The target is a HutD family protein from Rhodovarius, possibly a single domain of it.

Target sequence: MTVIRAASLQPRPWANGLGISRNIAQHGEGVCGFGWLIATADLTEDAAFSDYQGIDRIFTIIEGQGATLTLEGSGAIRCRPFVPASFPGDLPTFCTLDGIPGRAFNLMLDRARWRGNVTARSLAAGHPVPLQATAIHCLAGSLAVGEDVLAAGDTAMPAGRVTMAAQGGTAMVLVIDVAPAG

The binder is a helical minibinder of 63 residues, which starts as: MRKLLKEPLDGRSIAYFIALTDLFRDENGNDDVEDIYEFLKEDFGDKFKNPEALKEAIKEYME

The site spans strands and loops of the target. It offers nonpolar surface at Pro81, Phe82, Ala140 and Met172, with polar Thr170 and charged Glu63 and Arg80 nearby, and the binder's first helix lies across it. Nothing here is measured: all structures and binding effects are computational predictions. Each round mutates the parent, meaning the best design so far.

## Round 1: Ala19 and Leu23

Binder Ala19 rests against target Phe82 and Met172, while Leu23 grazes target Ser122 and Met172. With Ala19 to Met and Leu23 to Val, is binding tighter or looser?

Prediction: far looser. The variant has no reliable placement on the target. Methionine may be too long for the space at 19, but the two mutations cannot be separated.

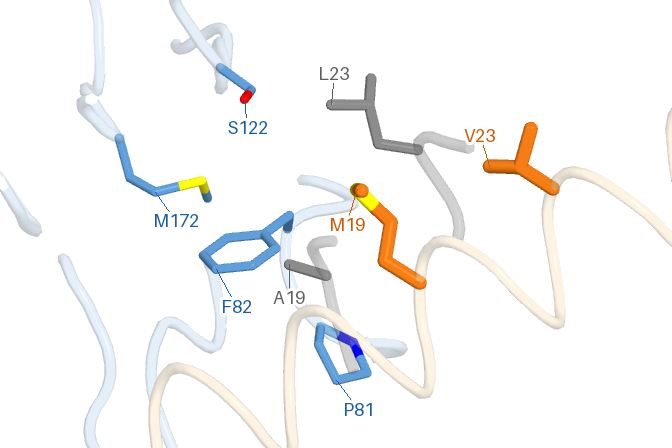
Ala19 to Met and Leu23 to Val near target Pro81, Phe82, Ser122 and Met172, with old side chains gray, new ones orange and target residues blue. These views use one predicted model apiece and draw its polar contacts as dashes; the text follows the consensus of the predictions, so the two can differ.

## Round 2: Asp22 and Leu23

Binder Asp22 forms a salt bridge with target Arg80, and Leu23 lies at the edge of the site. Do Asp22 to Arg and Leu23 to Phe tighten binding?

Prediction: no, they loosen it. Phe23 reaches target Ala120, Ser122 and Met172, but Arg22 puts a positive charge beside Arg80, and binder Tyr61 leaves target Gln65. Trading attraction for repulsion is the likely cost.

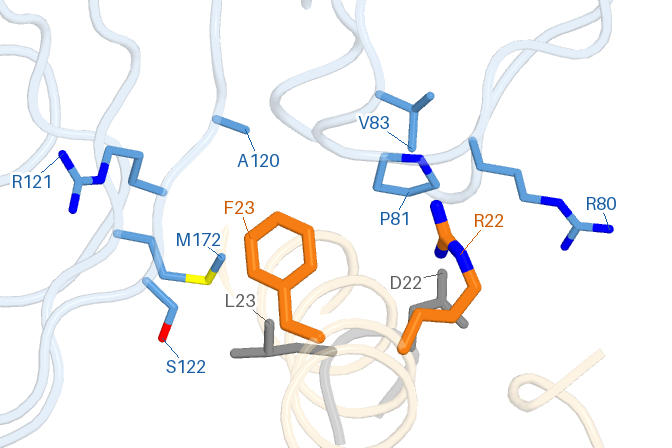
Asp22 to Arg and Leu23 to Phe near target Arg80, Ala120, Ser122 and Met172.

## Round 3: Ala19 and Asp43

Binder Ala19 meets target Phe82 and Met172, and Asp43, in the second helix, brushes target Thr170. What is the verdict on Ala19 to Gly with Asp43 to Glu?

Prediction: unfavourable, with weaker binding. Gly19 only skims the target, and Glu43 stays marginal. Glycine removes a nonpolar methyl group and tends to loosen helices, which may explain it, though Glu43 could contribute.

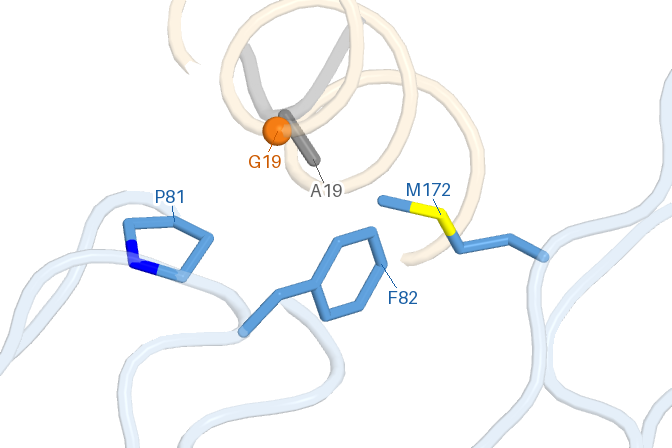
Ala19 to Gly near target Pro81, Phe82 and Met172.

## Round 4: Ala15 and Gly29

Binder Ala15 nestles against target Glu63, Pro81 and Phe82, its backbone hydrogen-bonded to Gly64. Gly29, in a loop, has no steady target contact. After Ala15 to Ser and Gly29 to Lys, is binding more or less avid?

Prediction: apparently neither. Ser15 keeps the same neighbours and hydrogen-bonds to the backbone of Glu63 and Gly64, while Lys29 stays clear. Binder Asp26 gains a salt bridge with target Arg80, and Tyr61 loses Gln65. Serine seems small enough to fit, but the parent stays.

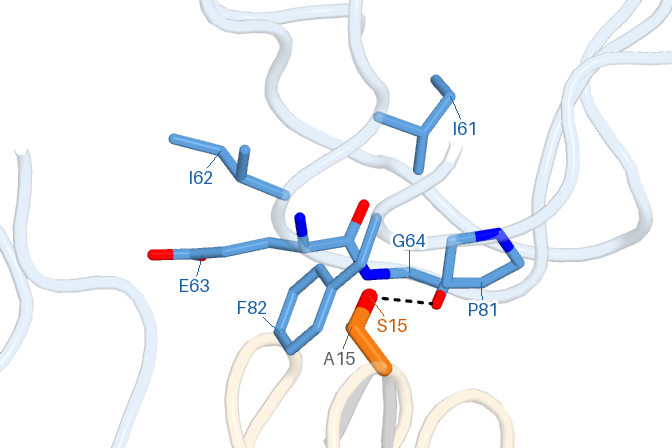
Ala15 to Ser near target Glu63, Gly64, Pro81 and Phe82.

## Round 5: Arg12

Binder Arg12 forms a salt bridge with target Glu63, hydrogen-bonds to the Leu139 backbone and touches Ala152, though target Arg103 is close. Does Arg12 to Glu bind more tightly or more loosely?

Prediction: far more loosely, with no dependable binding position. Glutamate would face the like charge of Glu63 and cannot donate the hydrogen bond, which probably outweighs any attraction to Arg103.

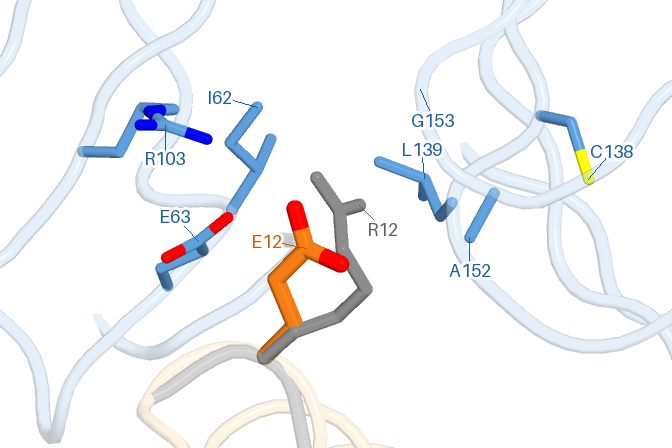
Arg12 to Glu, laid onto the parent's pose, near target Glu63, Arg103, Leu139 and Ala152.

## Round 6: Ser13

Binder Ser13 makes no lasting contact with the target. Does Ser13 to Glu tighten binding?

Prediction: no, it is about as tight. Glu13 also stays off the target, so its charge presumably matters little, although binder Leu20 loses contact with target Met172. The parent stays.

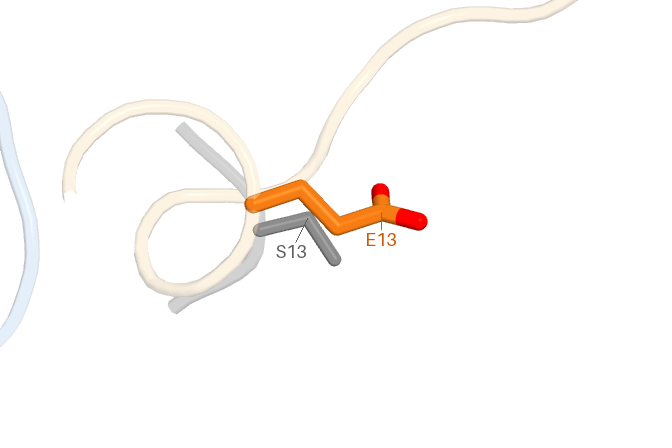
Ser13 to Glu, with no target residue close enough to draw.

## Round 7: Leu23

Binder Leu23 grazes target Ser122 and Met172. What is the verdict on Leu23 to Phe alone?

Prediction: neutral, so it is not kept. The ring lies against target Ala120, Arg121, Ser122 and Met172 without evident benefit. This points to Asp22 to Arg as the trouble in round 2.

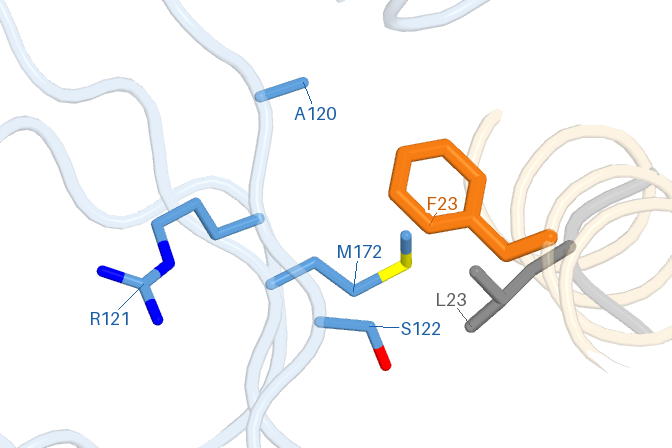
Leu23 to Phe near target Ala120, Arg121, Ser122 and Met172.

## Round 8: Tyr16

Binder Tyr16 sits against target Phe82, Ala140 and Met172. After Tyr16 to Phe, is binding more or less avid?

Prediction: more avid, and this becomes the parent. Phe16 keeps those contacts and adds target Thr170. Binder Asp43 now hydrogen-bonds to Thr170's side chain and backbone, while Tyr61 leaves Gln65. Dropping the hydroxyl probably lets the ring settle into this largely nonpolar patch.

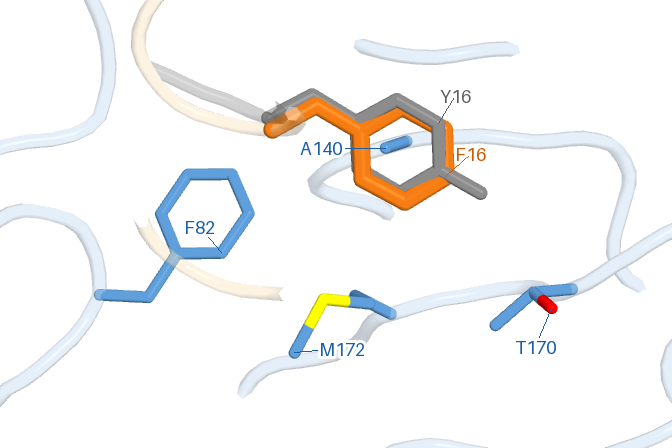
Tyr16 to Phe near target Phe82, Ala140, Thr170 and Met172.

## Round 9: Leu23

In the new parent, binder Leu23 only brushes target Ser122. Does Leu23 to Ala bind more tightly or more loosely?

Prediction: much more loosely. Ala23 loses touch with the target, and binder Ala19 and Leu20 both come away from Met172. Bulk at 23 may support the neighbouring contacts even when its own are slight.

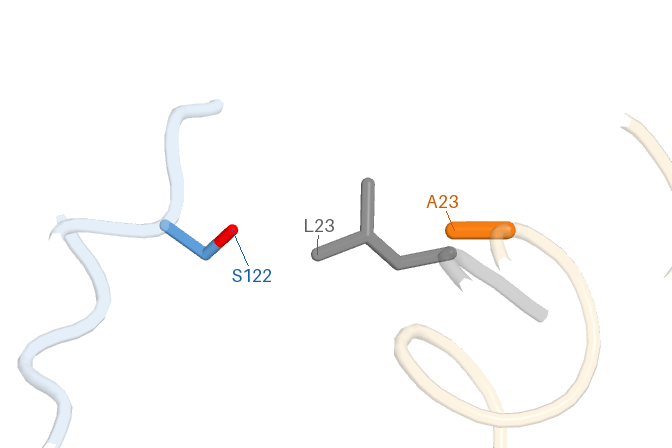
Leu23 to Ala near target Ser122.

## Round 10: Phe16

Binder Phe16 contacts target Phe82, Ala140, Thr170 and Met172. Does Phe16 to Trp tighten binding?

Prediction: no, it loosens it. Trp16 keeps Phe82 and Ala140 and reaches Gly141, but loses Thr170 and Met172. Binder Ala19 and Leu20 lose Met172 too, suggesting that the larger ring props the helix away.

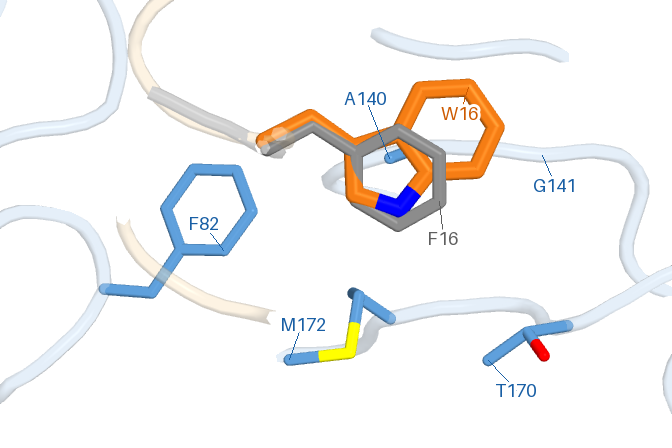
Phe16 to Trp near target Phe82, Ala140, Gly141, Thr170 and Met172.

## Round 11: Ile14

Binder Ile14 lightly touches target Gly64, Gln65 and Ile100. What is the verdict on Ile14 to Phe?

Prediction: unfavourable, with weaker binding. Phe14 is just as peripheral, and binder Phe16 loses target Thr170. The ring may nudge the helix, but the contacts give no clear explanation.

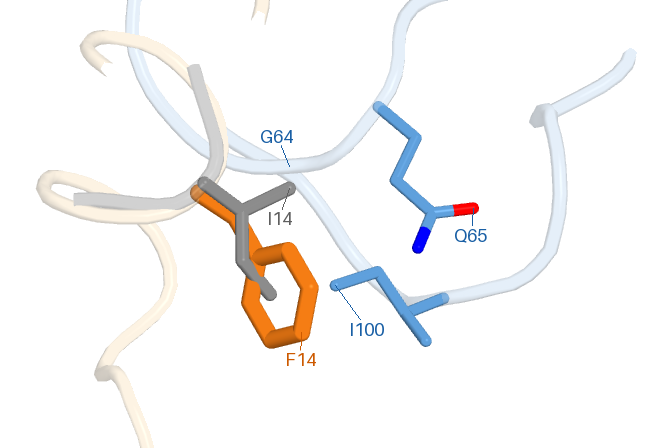
Ile14 to Phe near target Gly64, Gln65 and Ile100.

## Round 12: Leu20

Binder Leu20 leans on target Met172. After Leu20 to Gln, is binding more or less avid?

Prediction: far less avid, and the complex cannot be modelled with confidence. A polar amide is probably a poor partner for methionine, since burying it means giving up hydrogen bonds to water.

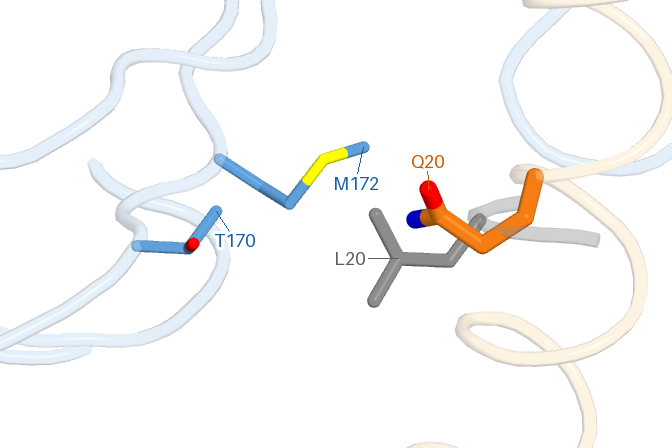
Leu20 to Gln near target Thr170 and Met172.

## Round 13: Asp43

Binder Asp43 hydrogen-bonds to the side chain and backbone of target Thr170. Does Asp43 to Thr bind more tightly or more loosely?

Prediction: more loosely. Thr43 has no steady hold on the target. Aspartate's carboxylate seems to have a reach and geometry that the branched threonine cannot match.

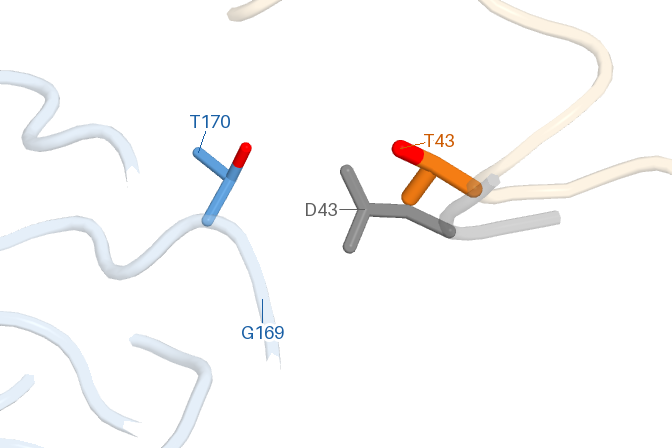
Asp43 to Thr near target Gly169 and Thr170.

## Round 14: Ala19 and Glu42

Binder Ala19 faces target Phe82 and Met172, while Glu42 skims target Gly168 and Gly169. Do Ala19 to Leu and Glu42 to Gln tighten binding?

Prediction: no, it is far looser, with no trustworthy placement. As in round 1, a larger residue at 19 may crowd the interface, though neither round tests that alone.

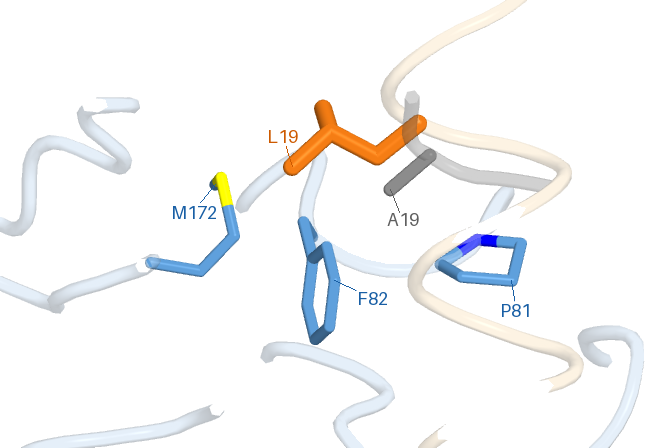
Ala19 to Leu near target Pro81, Phe82 and Met172.

## Round 15: Leu23 and Tyr61

Binder Leu23 brushes target Ser122, and Tyr61, in the third helix, has no steady target contact in this parent. What is the verdict on Leu23 to Phe with Tyr61 to Val?

Prediction: favourable, with tighter binding, and both mutations enter the parent. Phe23 rests on Ser122, and the Val61 backbone hydrogen-bonds to target Arg80. The smaller valine may let that backbone approach. Phe23 alone was neutral, but in a different parent, so the credit remains uncertain.

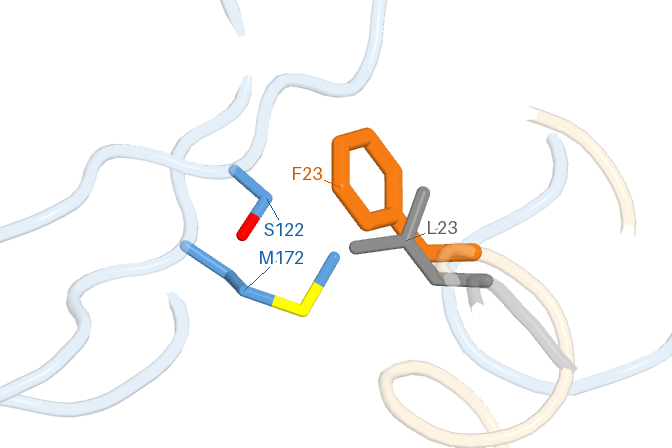
Leu23 to Phe near target Ser122 and Met172.

## Round 16: Glu42 and Phe44

Neither Glu42 nor Phe44, both in the binder's second helix, steadily touches the target in this parent. After Glu42 to Ala and Phe44 to Leu, is binding more or less avid?

Prediction: far less avid. The new residues also stay off the target, yet binder Phe16 loses target Phe82 and Thr170. The effect looks indirect, perhaps through the way the binder's helices support each other.

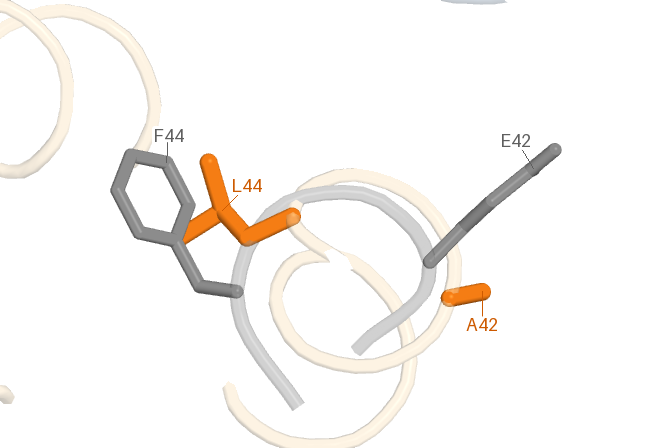
Glu42 to Ala and Phe44 to Leu, with no target residue close enough to draw.

## Round 17: Phe16 and Leu20

Binder Phe16 and Leu20 both contact target Thr170 and Met172, and Phe16 also meets Phe82 and Ala140. With Phe16 to Leu and Leu20 to Lys, is binding tighter or looser?

Prediction: far looser, with no credible bound arrangement. Losing the ring and putting a charge against nonpolar surface could each hurt. The latter echoes the glutamine in round 12.

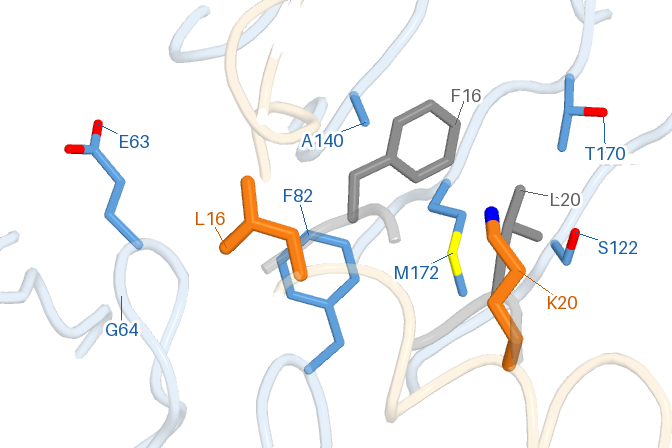
Phe16 to Leu and Leu20 to Lys, laid onto the parent's pose, near target Phe82, Ala140, Thr170 and Met172.

## Round 18: Phe24 and Asn50

Binder Phe24, in the first helix, and Asn50, in a loop, make no lasting target contact. Do Phe24 to Tyr and Asn50 to Ser tighten binding?

Prediction: no, it is about the same. Both replacements are conservative and remain away from the target, which probably explains it. The parent stays.

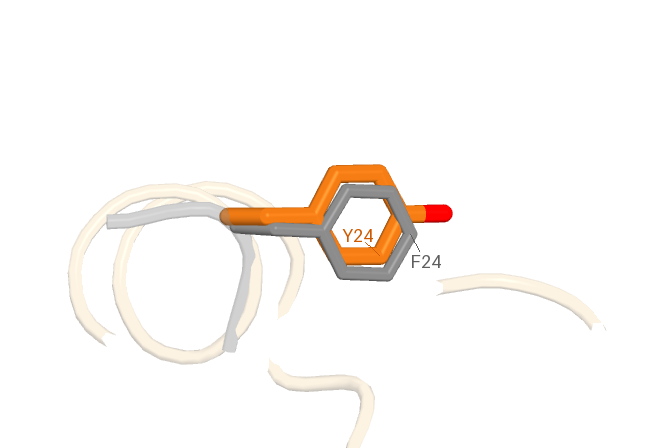
Phe24 to Tyr, with no target residue close enough to draw.

## What the target wants

The best design comes from round 15 and carries Tyr16 to Phe, Leu23 to Phe and Tyr61 to Val. It is predicted to bind far better than the start, with a confidently modelled interface.

Final sequence: MRKLLKEPLDGRSIAFFIALTDFFRDENGNDDVEDIYEFLKEDFGDKFKNPEALKEAIKEVME

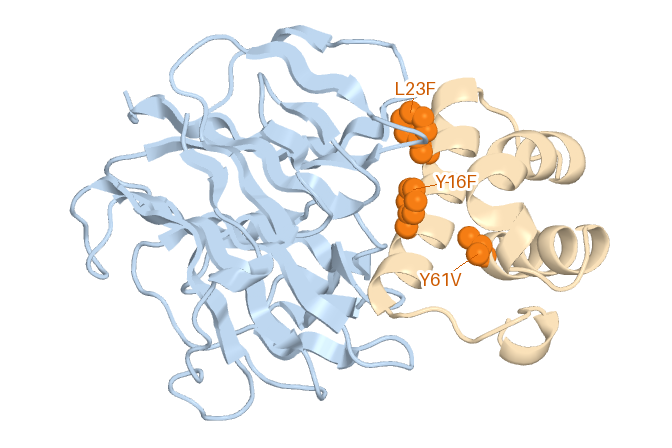
The whole final complex, with the target pale blue, the binder pale orange and side chains that differ from the start as orange spheres.

The predictions favor a helix with a closely fitted nonpolar face over target Phe82 and Met172. On the binder, that means phenylalanine at 16 rather than tyrosine or tryptophan, leucine at 20, and a bulky nonpolar residue at 23. Small residues suit 15 and 19, with alanine apparently best at 19, although that position is only ever changed alongside another.

Around this face, they favor Arg12 for target Glu63, Asp22 for target Arg80 and Asp43 for target Thr170. Backbone hydrogen bonds from binder Gly11 to target Gly64 and from Val61 to Arg80 complete the modelled grip.

They disfavor reversing the charge at 12 or 22, making 20 polar, shrinking 23 to alanine and putting phenylalanine at 14. Positions 13, 24, 29 and 50 appear to tolerate the changes tried, but the pair at 42 and 44 shows that residues with no steady target contact can still matter to predicted binding.